# Antibody Fv variants against a Nitrosomonas ribonuclease P protein

The target was the protein component of Nitrosomonas ribonuclease P, the enzyme that trims precursor tRNAs. The site spanned strands, loops and a helical edge, mixing basic side chains with hydrophobic patches.

Target sequence: MVRKKYSLPRNRRLHHAKAFSAVFRYRHQVRGNYVQVYAKPNGLSFSRLGLIVSKKVERSAVKRNRIKRILRETFRTFQSCDNAVQMDWVMRQQLPISAEISRQLIAEIRLLMQQLQKCHDS

Starting Fv: VH: QVQLVQSGAEVKKPGSSVKVSCKASGGFLFNSIVSWVRQAPGQGLEYLGYIVPLSGETRYNQKFKGRVTITADKSTSTAYMELSSLRSEDTAVYYCARTQFSQFTGDNILYWGQGTMVTVSS VL: DVVMTQSPLSLPVTLGQPASISCRSSQSIDEPFGDIDLYWFQQRPGQSPRRLIYKVSNRDSGVPDRFSGSGSGTDFTLKISRVEAEDVGVYYCMQESGGLWTFGQGTKLEIK

Folding the sequences together gives this model.
Amino acid sequence: MVRKKYSLPRNRRLHHAKAFSAVFRYRHQVRGNYVQVYAKPNGLSFSRLGLIVSKKVERSAVKRNRIKRILRETFRTFQSCDNAVQMDWVMRQQLPISAEISRQLIAEIRLLMQQLQKCHDS
Amino acid sequence: QVQLVQSGAEVKKPGSSVKVSCKASGGFLFNSIVSWVRQAPGQGLEYLGYIVPLSGETRYNQKFKGRVTITADKSTSTAYMELSSLRSEDTAVYYCARTQFSQFTGDNILYWGQGTMVTVSS
Amino acid sequence: DVVMTQSPLSLPVTLGQPASISCRSSQSIDEPFGDIDLYWFQQRPGQSPRRLIYKVSNRDSGVPDRFSGSGSGTDFTLKISRVEAEDVGVYYCMQESGGLWTFGQGTKLEIK
Repeated sequence: MVRKKYSLPRNRRLHHAKAFSAVFRYRHQVRGNYVQVYAKPNGLSFSRLGLIVSKKVERSAVKRNRIKRILRETFRTFQSCDNAVQMDWVMRQQLPISAEISRQLIAEIRLLMQQLQKCHDS
Repeated sequence: QVQLVQSGAEVKKPGSSVKVSCKASGGFLFNSIVSWVRQAPGQGLEYLGYIVPLSGETRYNQKFKGRVTITADKSTSTAYMELSSLRSEDTAVYYCARTQFSQFTGDNILYWGQGTMVTVSS
Repeated sequence: DVVMTQSPLSLPVTLGQPASISCRSSQSIDEPFGDIDLYWFQQRPGQSPRRLIYKVSNRDSGVPDRFSGSGSGTDFTLKISRVEAEDVGVYYCMQESGGLWTFGQGTKLEIK
């Protein structure tokens, strides 16, 4: 199996505090063991991702960068329903994440995204 | 319904150890964290630490470093808290609390055990 | 380490009157995007704690709407618009960071 290479361009990232706040106020969210995930329909032709990976939770910059890469890759490769509503997603790290649980983290994120993903009616 | 049932009251001598159990009657869910809190007679709540039962990962309040050990047994759906080198000031009611993550509310649900009285006296 | 300080520690209130409990953190617990892990708990005499408010201002399921939370930065408040007899107990604020919980000292609410 050769890896798929997907780029996460800057227009597919949330950067502005207003965008994050809009997602939080929508109140469509679920918390897993390590990450809390939020989602809001965005009315665009593509989904976007914002990350909250803070020094207060993960003190090592190397670990934070690894976690960000895992979250972005999981977002890029997420597959859902055929008629998926495009959403603004926020993922917030809640607990420190060791290297040993990377597979568990990926599985968690996919489960949480599956729970929040909205699909168009016929 | 999920219930947390803790082991019975214990009387211990200074210098010994105590191990309190916390059984989840509905089994461990994939998205749950078990936390431990204590309350000395007439005093406030004090946090000890948590375990993620699925991964076995733990984190402890620094105040108790070296004295507290939290474990979980997936086959029996039971978490344990062991406190060693007991002193009279460790006399308290010990609670387990379980965070269950719910897709319906966009928030988690927090369940508490009934508490276990541990008395340390000579 | 964050320290949570409550005031008052004892709060006698007349039935039907409002009550207000303050919780102050030793340093700001704001997040850049406003998702603050501050919680309020009620412990009735002889019972386990019960969560009332999560993330500053959200009522937990089954919590009456006379309870409300507010605040930001270092200053947080729990309000009860009209105190009822069943509200007797001890109230705790709690801050969560990286899975670790830090409680305030508690405020004992009594009917005078």

HC and LC mark the binder's heavy and light chains, each numbered sequentially; residues without a chain label are the target's. All structures were predicted, and outcomes came from comparing computed interfaces rather than from measurement. Each trial mutated the template, the best design up to that point.

## Trial 1: HC V52Y

HC V52Y sent computed binding sharply down. In CDR-H2, HC Val52 had rested against Asn33 and Tyr34, whereas the tyrosine variant could not be placed reliably. The ring was probably too large for the space beside this target loop.

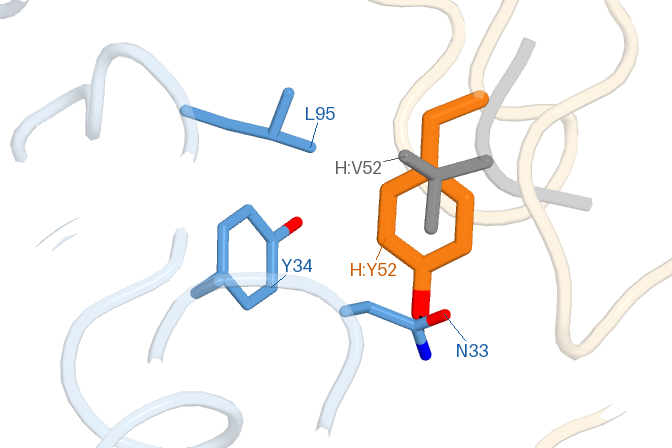
HC V52Y near Asn33, Tyr34 and Leu95, with the old side chain gray, the new one orange and target residues blue. Each close-up shows one of several predicted models, with close polar atoms joined by dashes; the discussion ignores those that don't recur across predictions.

## Trial 2: LC I29L/G99P

LC I29L/G99P underperformed the template in silico. LC Leu29, like the isoleucine, only grazed Lys56. LC Pro99 brought CDR-L3 against Leu95 and Pro96, and CDR-L1 gained polar contacts with Lys56 and Arg92. However, HC Tyr50 lost its packing against Leu95, which may have outweighed those gains.

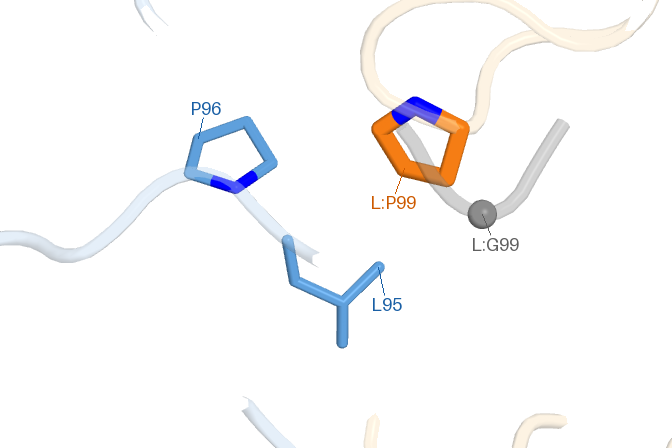
LC G99P beside Leu95 and Pro96.

## Trial 3: HC E57L / LC S97W

The predicted effect of HC E57L / LC S97W was strongly negative. HC Glu57 had hydrogen-bonded to Ser98 and lain against Ile101, while LC Ser97 had skimmed Lys56. Leucine cannot make that hydrogen bond, but no dependable pose emerged to show which mutation mattered.

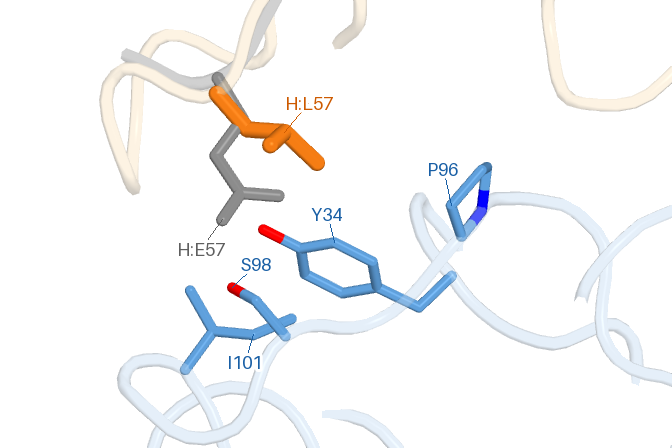
HC E57L with Tyr34, Pro96, Ser98 and Ile101.

## Trial 4: LC D30L/F33G

LC D30L/F33G scored far below the template. In CDR-L1, LC Asp30 had made a backbone hydrogen bond with Lys56, and LC Phe33 had covered Ala17, Phe20, Phe24 and Ile52. The variant's placement was uncertain; glycine may have emptied that patch and loosened the loop.

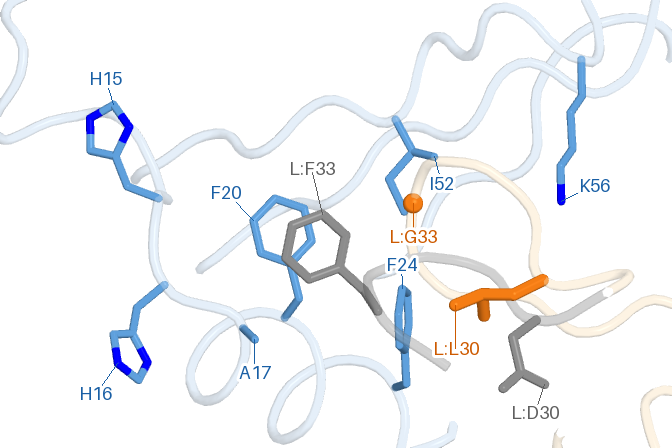
LC D30L/F33G overlaid on the template's pose, near Phe20, Phe24, Ile52 and Lys56.

## Trial 5: HC Y50I

HC Y50I was computed to be unfavorable. Isoleucine still met Leu95, but HC Glu57 lost contact with Ile101 and LC Asp30 lost its backbone bond with Lys56. The tyrosine ring may therefore have helped seat both chains.

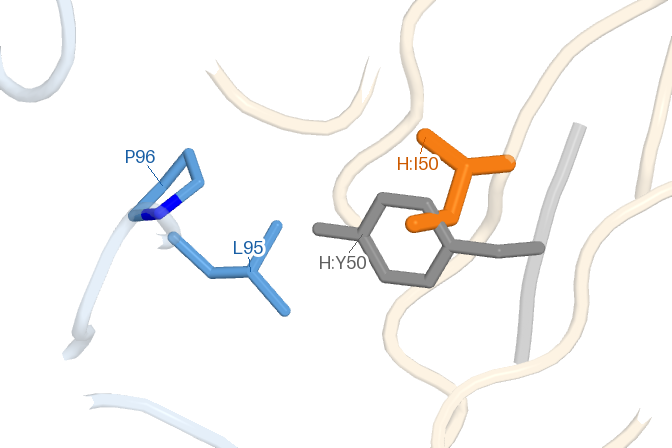
HC Y50I next to Leu95 and Pro96.

## Trial 6: HC E57I

With HC E57I, computed binding went down. Isoleucine preserved the packing against Ile101 but gave up the hydrogen bond to Ser98, suggesting that this target loop needed a polar partner as well as nonpolar contact.

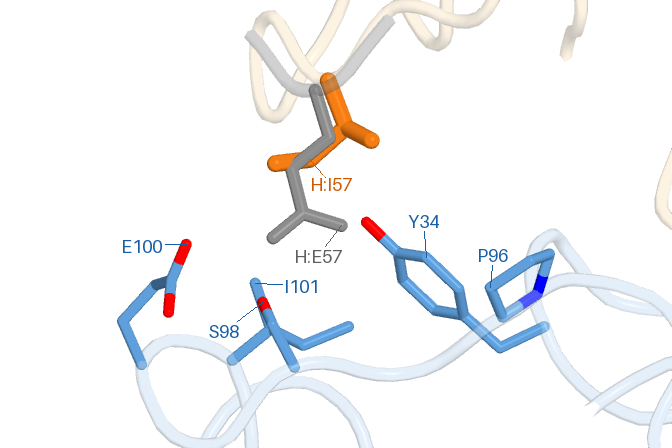
HC E57I among Tyr34, Ser98, Glu100 and Ile101.

## Trial 7: HC T58A / LC G98A

HC T58A / LC G98A outperformed the template in silico and replaced it. HC position 58 had no stable target contact before or after. LC Ala98 nestled against Val57 and Pro96, which glycine had only brushed. The added methyl plausibly filled a gap, though neither mutation was tested alone.

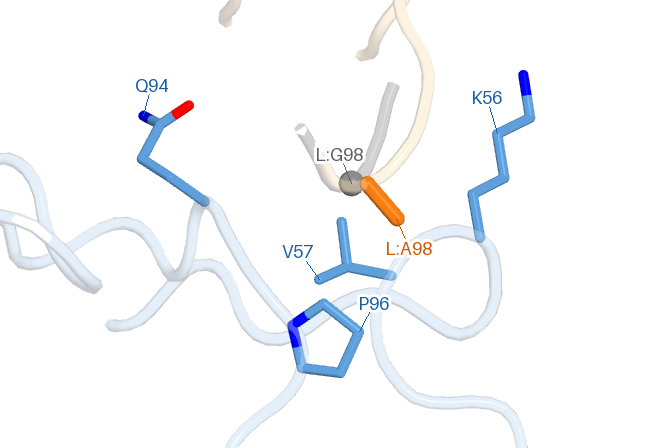
LC G98A with Lys56, Val57, Gln94 and Pro96.

## Trial 8: HC E57Y / LC D30W

Computed binding fell steeply with HC E57Y / LC D30W. In this template, HC Glu57 had hydrogen-bonded to Tyr34 and Ser98 despite the nearby negative charge of Glu100, while LC Asp30 had no lasting contact. No reliable complex was predicted, perhaps because those bonds were lost or the aromatic rings did not fit.

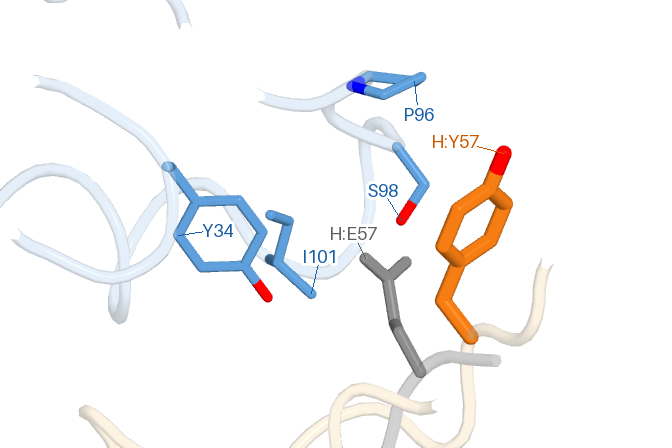
HC E57Y near Tyr34, Pro96, Ser98 and Ile101.

## Trial 9: HC Y50V/F101E

HC Y50V/F101E scored below the template. HC Tyr50 had leaned on Leu95 and HC Phe101 on Arg31, and neither replacement held a steady contact. Glutamate thus formed no stable salt bridge with Arg31, and a new hydrogen bond from LC Asn58 to Arg27 apparently did not compensate.

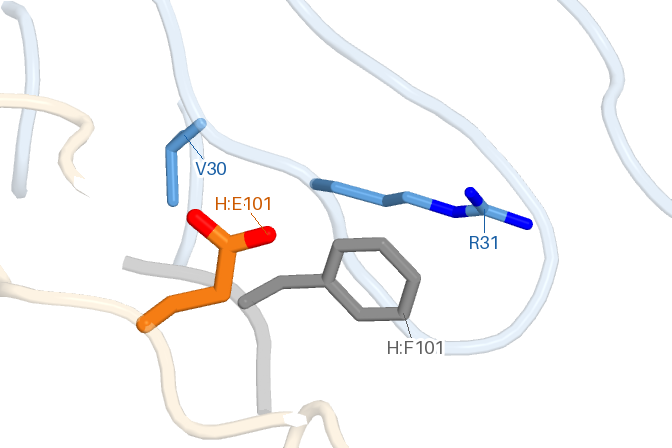
HC F101E near Val30 and Arg31, with the earlier binder overlaid on the new pose.

## Trial 10: LC F33D

LC F33D raised computed binding and was carried forward. Phenylalanine had contacted Ala17, Phe20 and Phe24, with a backbone bond to Arg92. Aspartate still touched Phe24, packed against and hydrogen-bonded to Tyr38, and formed a salt bridge with Arg92. LC Pro32 also reached Ile52, although HC Phe30 let go of Asn33 and Leu111. Pairing with the arginine and the tyrosine hydroxyl seemed worth more than broad hydrophobic cover.

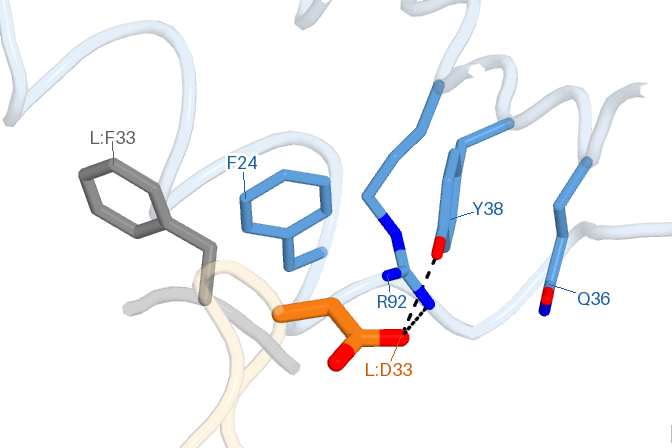
LC F33D near Phe24, Gln36, Tyr38 and Arg92, with the earlier binder overlaid on the new pose.

## Trial 11: HC I33G / LC S97Q

HC I33G / LC S97Q was computed to be highly unfavorable. Glycine removed the faint contacts of HC Ile33 with Arg31, Asn33 and Leu95, while LC position 97 still only grazed Lys56. Elsewhere, HC Asn31, HC Ser55 and LC Glu31 lost interactions with Arg31, Tyr34 and Arg92, respectively. New polar contacts appeared at Asn33 and Arg31, so the interface may have rearranged into a poorer fit.

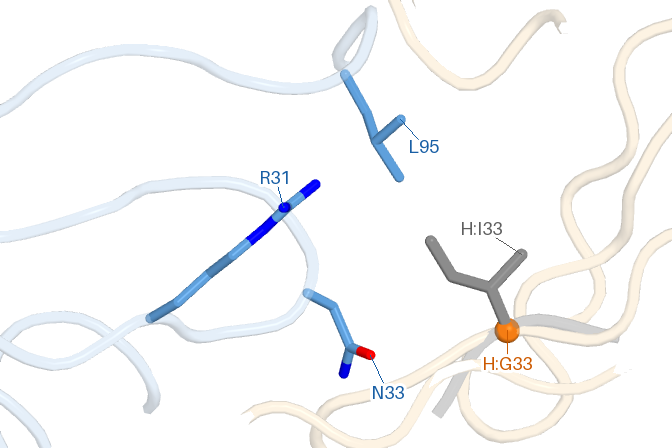
HC I33G beside Arg31, Asn33 and Leu95.

## Trial 12: HC L110I

HC L110I left computed binding essentially unchanged and was not kept. Neither side chain engaged the target steadily from this CDR-H3 position, and a regained backbone bond between HC Phe30 and Asn33 brought no evident benefit.

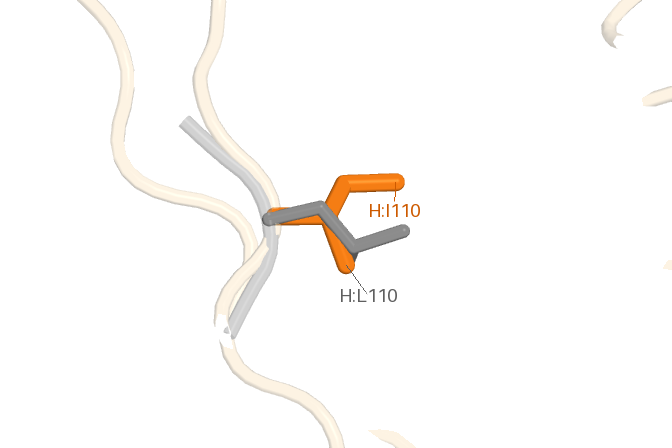
HC L110I, with no target residue near enough to draw.

## Trial 13: HC N31T/V52W

HC N31T/V52W greatly underperformed in silico. HC Asn31 had hydrogen-bonded to the backbone of Arg31 and Asn33 and touched Gly32, just along from where HC Val52 met the target. The variant had no trustworthy pose. Crowding by tryptophan would echo the tyrosine result, though threonine may also have disturbed those bonds.

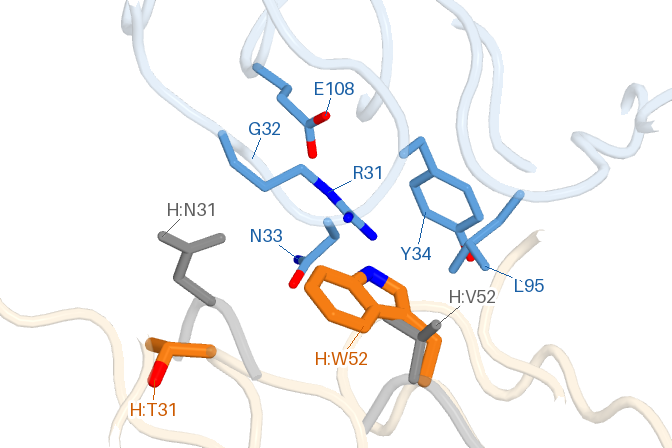
HC N31T/V52W overlaid on the template's pose, near Arg31, Gly32, Asn33 and Tyr34.

## Trial 14: LC S97Y/A98S

LC S97Y/A98S had a large negative predicted effect. Tyrosine made fuller contact with Lys56, but LC Ser98 only skimmed Val57, where alanine had packed. A hydroxyl may have suited that nonpolar spot poorly, or the neighboring ring may have displaced the loop.

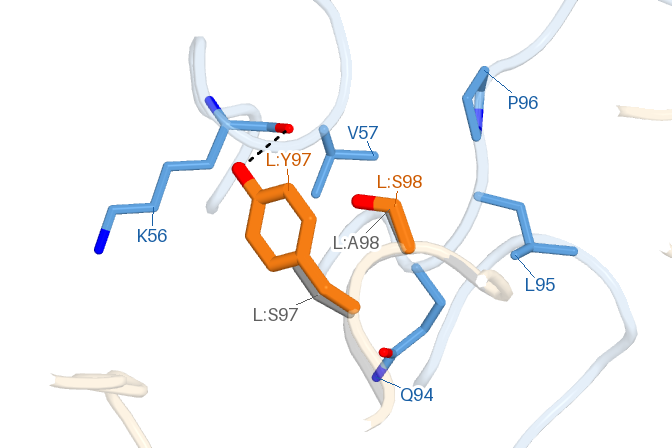
LC S97Y/A98S with Lys56, Val57, Leu95 and Pro96.

## Trial 15: HC I33V/S55T

HC I33V/S55T scored level with the template, which stayed in place. HC Val33 kept a light touch on Leu95. HC Thr55 preserved serine's hydrogen bond and packing with Tyr34 and also reached Ile101 and Gln104. Conserving the chemistry probably explained the tolerance.

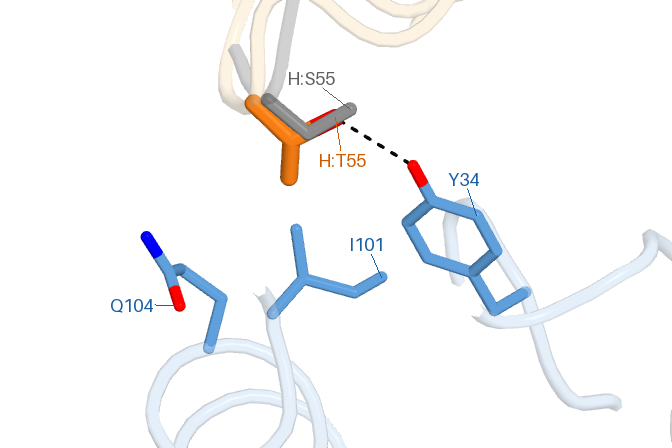
HC S55T beside Tyr34, Ile101 and Gln104.

## Trial 16: HC V52F / LC D33E

HC V52F / LC D33E drove computed binding far down. With the pose unresolved, the cause could only be inferred. Phenylalanine again put a ring where valine had fitted against Asn33 and Tyr34, and the longer glutamate may have misaligned the contacts with Tyr38 and Arg92.

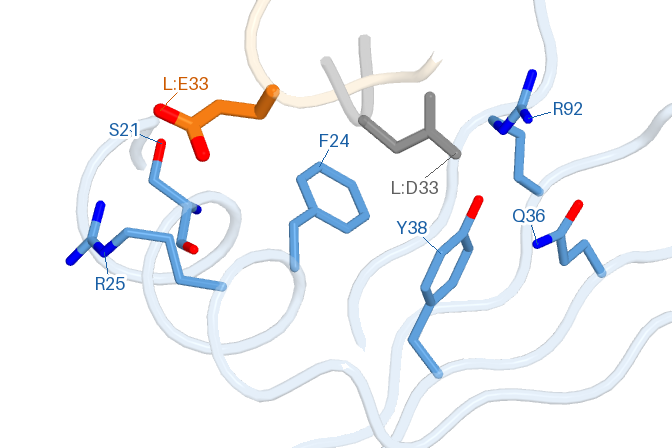
LC D33E overlaid on the template's pose, near Phe24, Tyr38 and Arg92.

## Trial 17: HC S102L/F104A

HC S102L/F104A was computed to be favorable and was kept. In CDR-H3, HC Leu102 only brushed Val30, much as serine had. HC Ala104 made a backbone hydrogen bond with Gln115, whereas phenylalanine had lacked a steady contact. HC Thr105 gained a backbone-to-backbone bond with Gln29, and HC Phe30 regained its bond with Asn33. Removing the ring may have let the loop settle along the target strand, but the mutations were not separated.

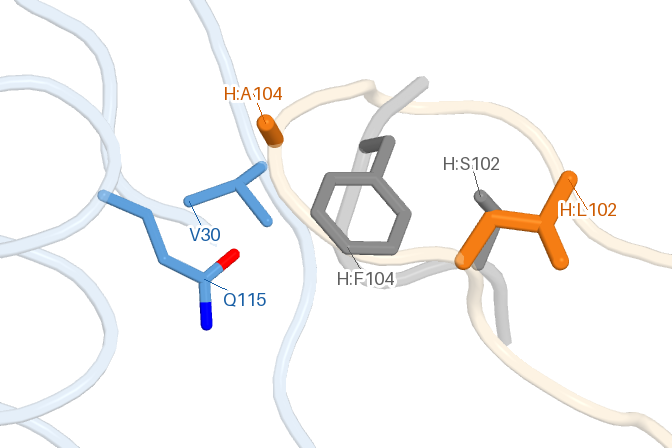
HC S102L/F104A with Val30 and Gln115.

## The final design and the target's preferences

The best design combined HC T58A/S102L/F104A with LC F33D/G98A. Its computed binding was far above the start's, and its interface was confidently predicted.

Final Fv: VH: QVQLVQSGAEVKKPGSSVKVSCKASGGFLFNSIVSWVRQAPGQGLEYLGYIVPLSGEARYNQKFKGRVTITADKSTSTAYMELSSLRSEDTAVYYCARTQFLQATGDNILYWGQGTMVTVSS VL: DVVMTQSPLSLPVTLGQPASISCRSSQSIDEPDGDIDLYWFQQRPGQSPRRLIYKVSNRDSGVPDRFSGSGSGTDFTLKISRVEAEDVGVYYCMQESAGLWTFGQGTKLEIK

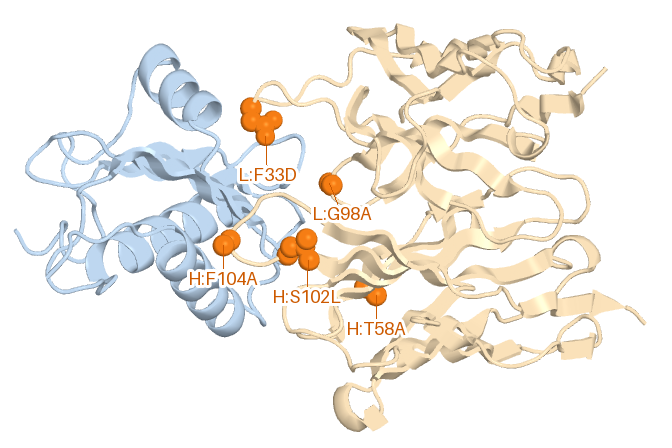
The whole final complex, with the target pale blue, the binder pale orange and side chains differing from the start as orange spheres.

In the light chain, the predictions favored an acidic CDR-L1 facing the basic residues: LC Asp33 at Tyr38 and Arg92, alongside LC Glu31 bridging Lys56 and Arg92. A small nonpolar side chain, LC Ala98, appeared to suit Val57.

In the heavy chain, they favored compact HC Val52 against Asn33 and Tyr34, aromatic HC Tyr50 on Leu95, and hydrogen-bonding HC Glu57 at Ser98, with serine or threonine tolerated at HC position 55. The best model also kept HC Asn31 on the target backbone and HC Phe101 against Arg31, while CDR-H3, carrying the small HC Ala104, made backbone bonds with Gln29 and Gln115.

The predictions argued against aromatic residues at HC position 52, aliphatic ones at HC position 50, and hydrophobic replacements for HC Glu57. Larger residues at LC position 97 and glycine at position 33 of either binder chain also accompanied steep predicted losses, although always alongside another mutation.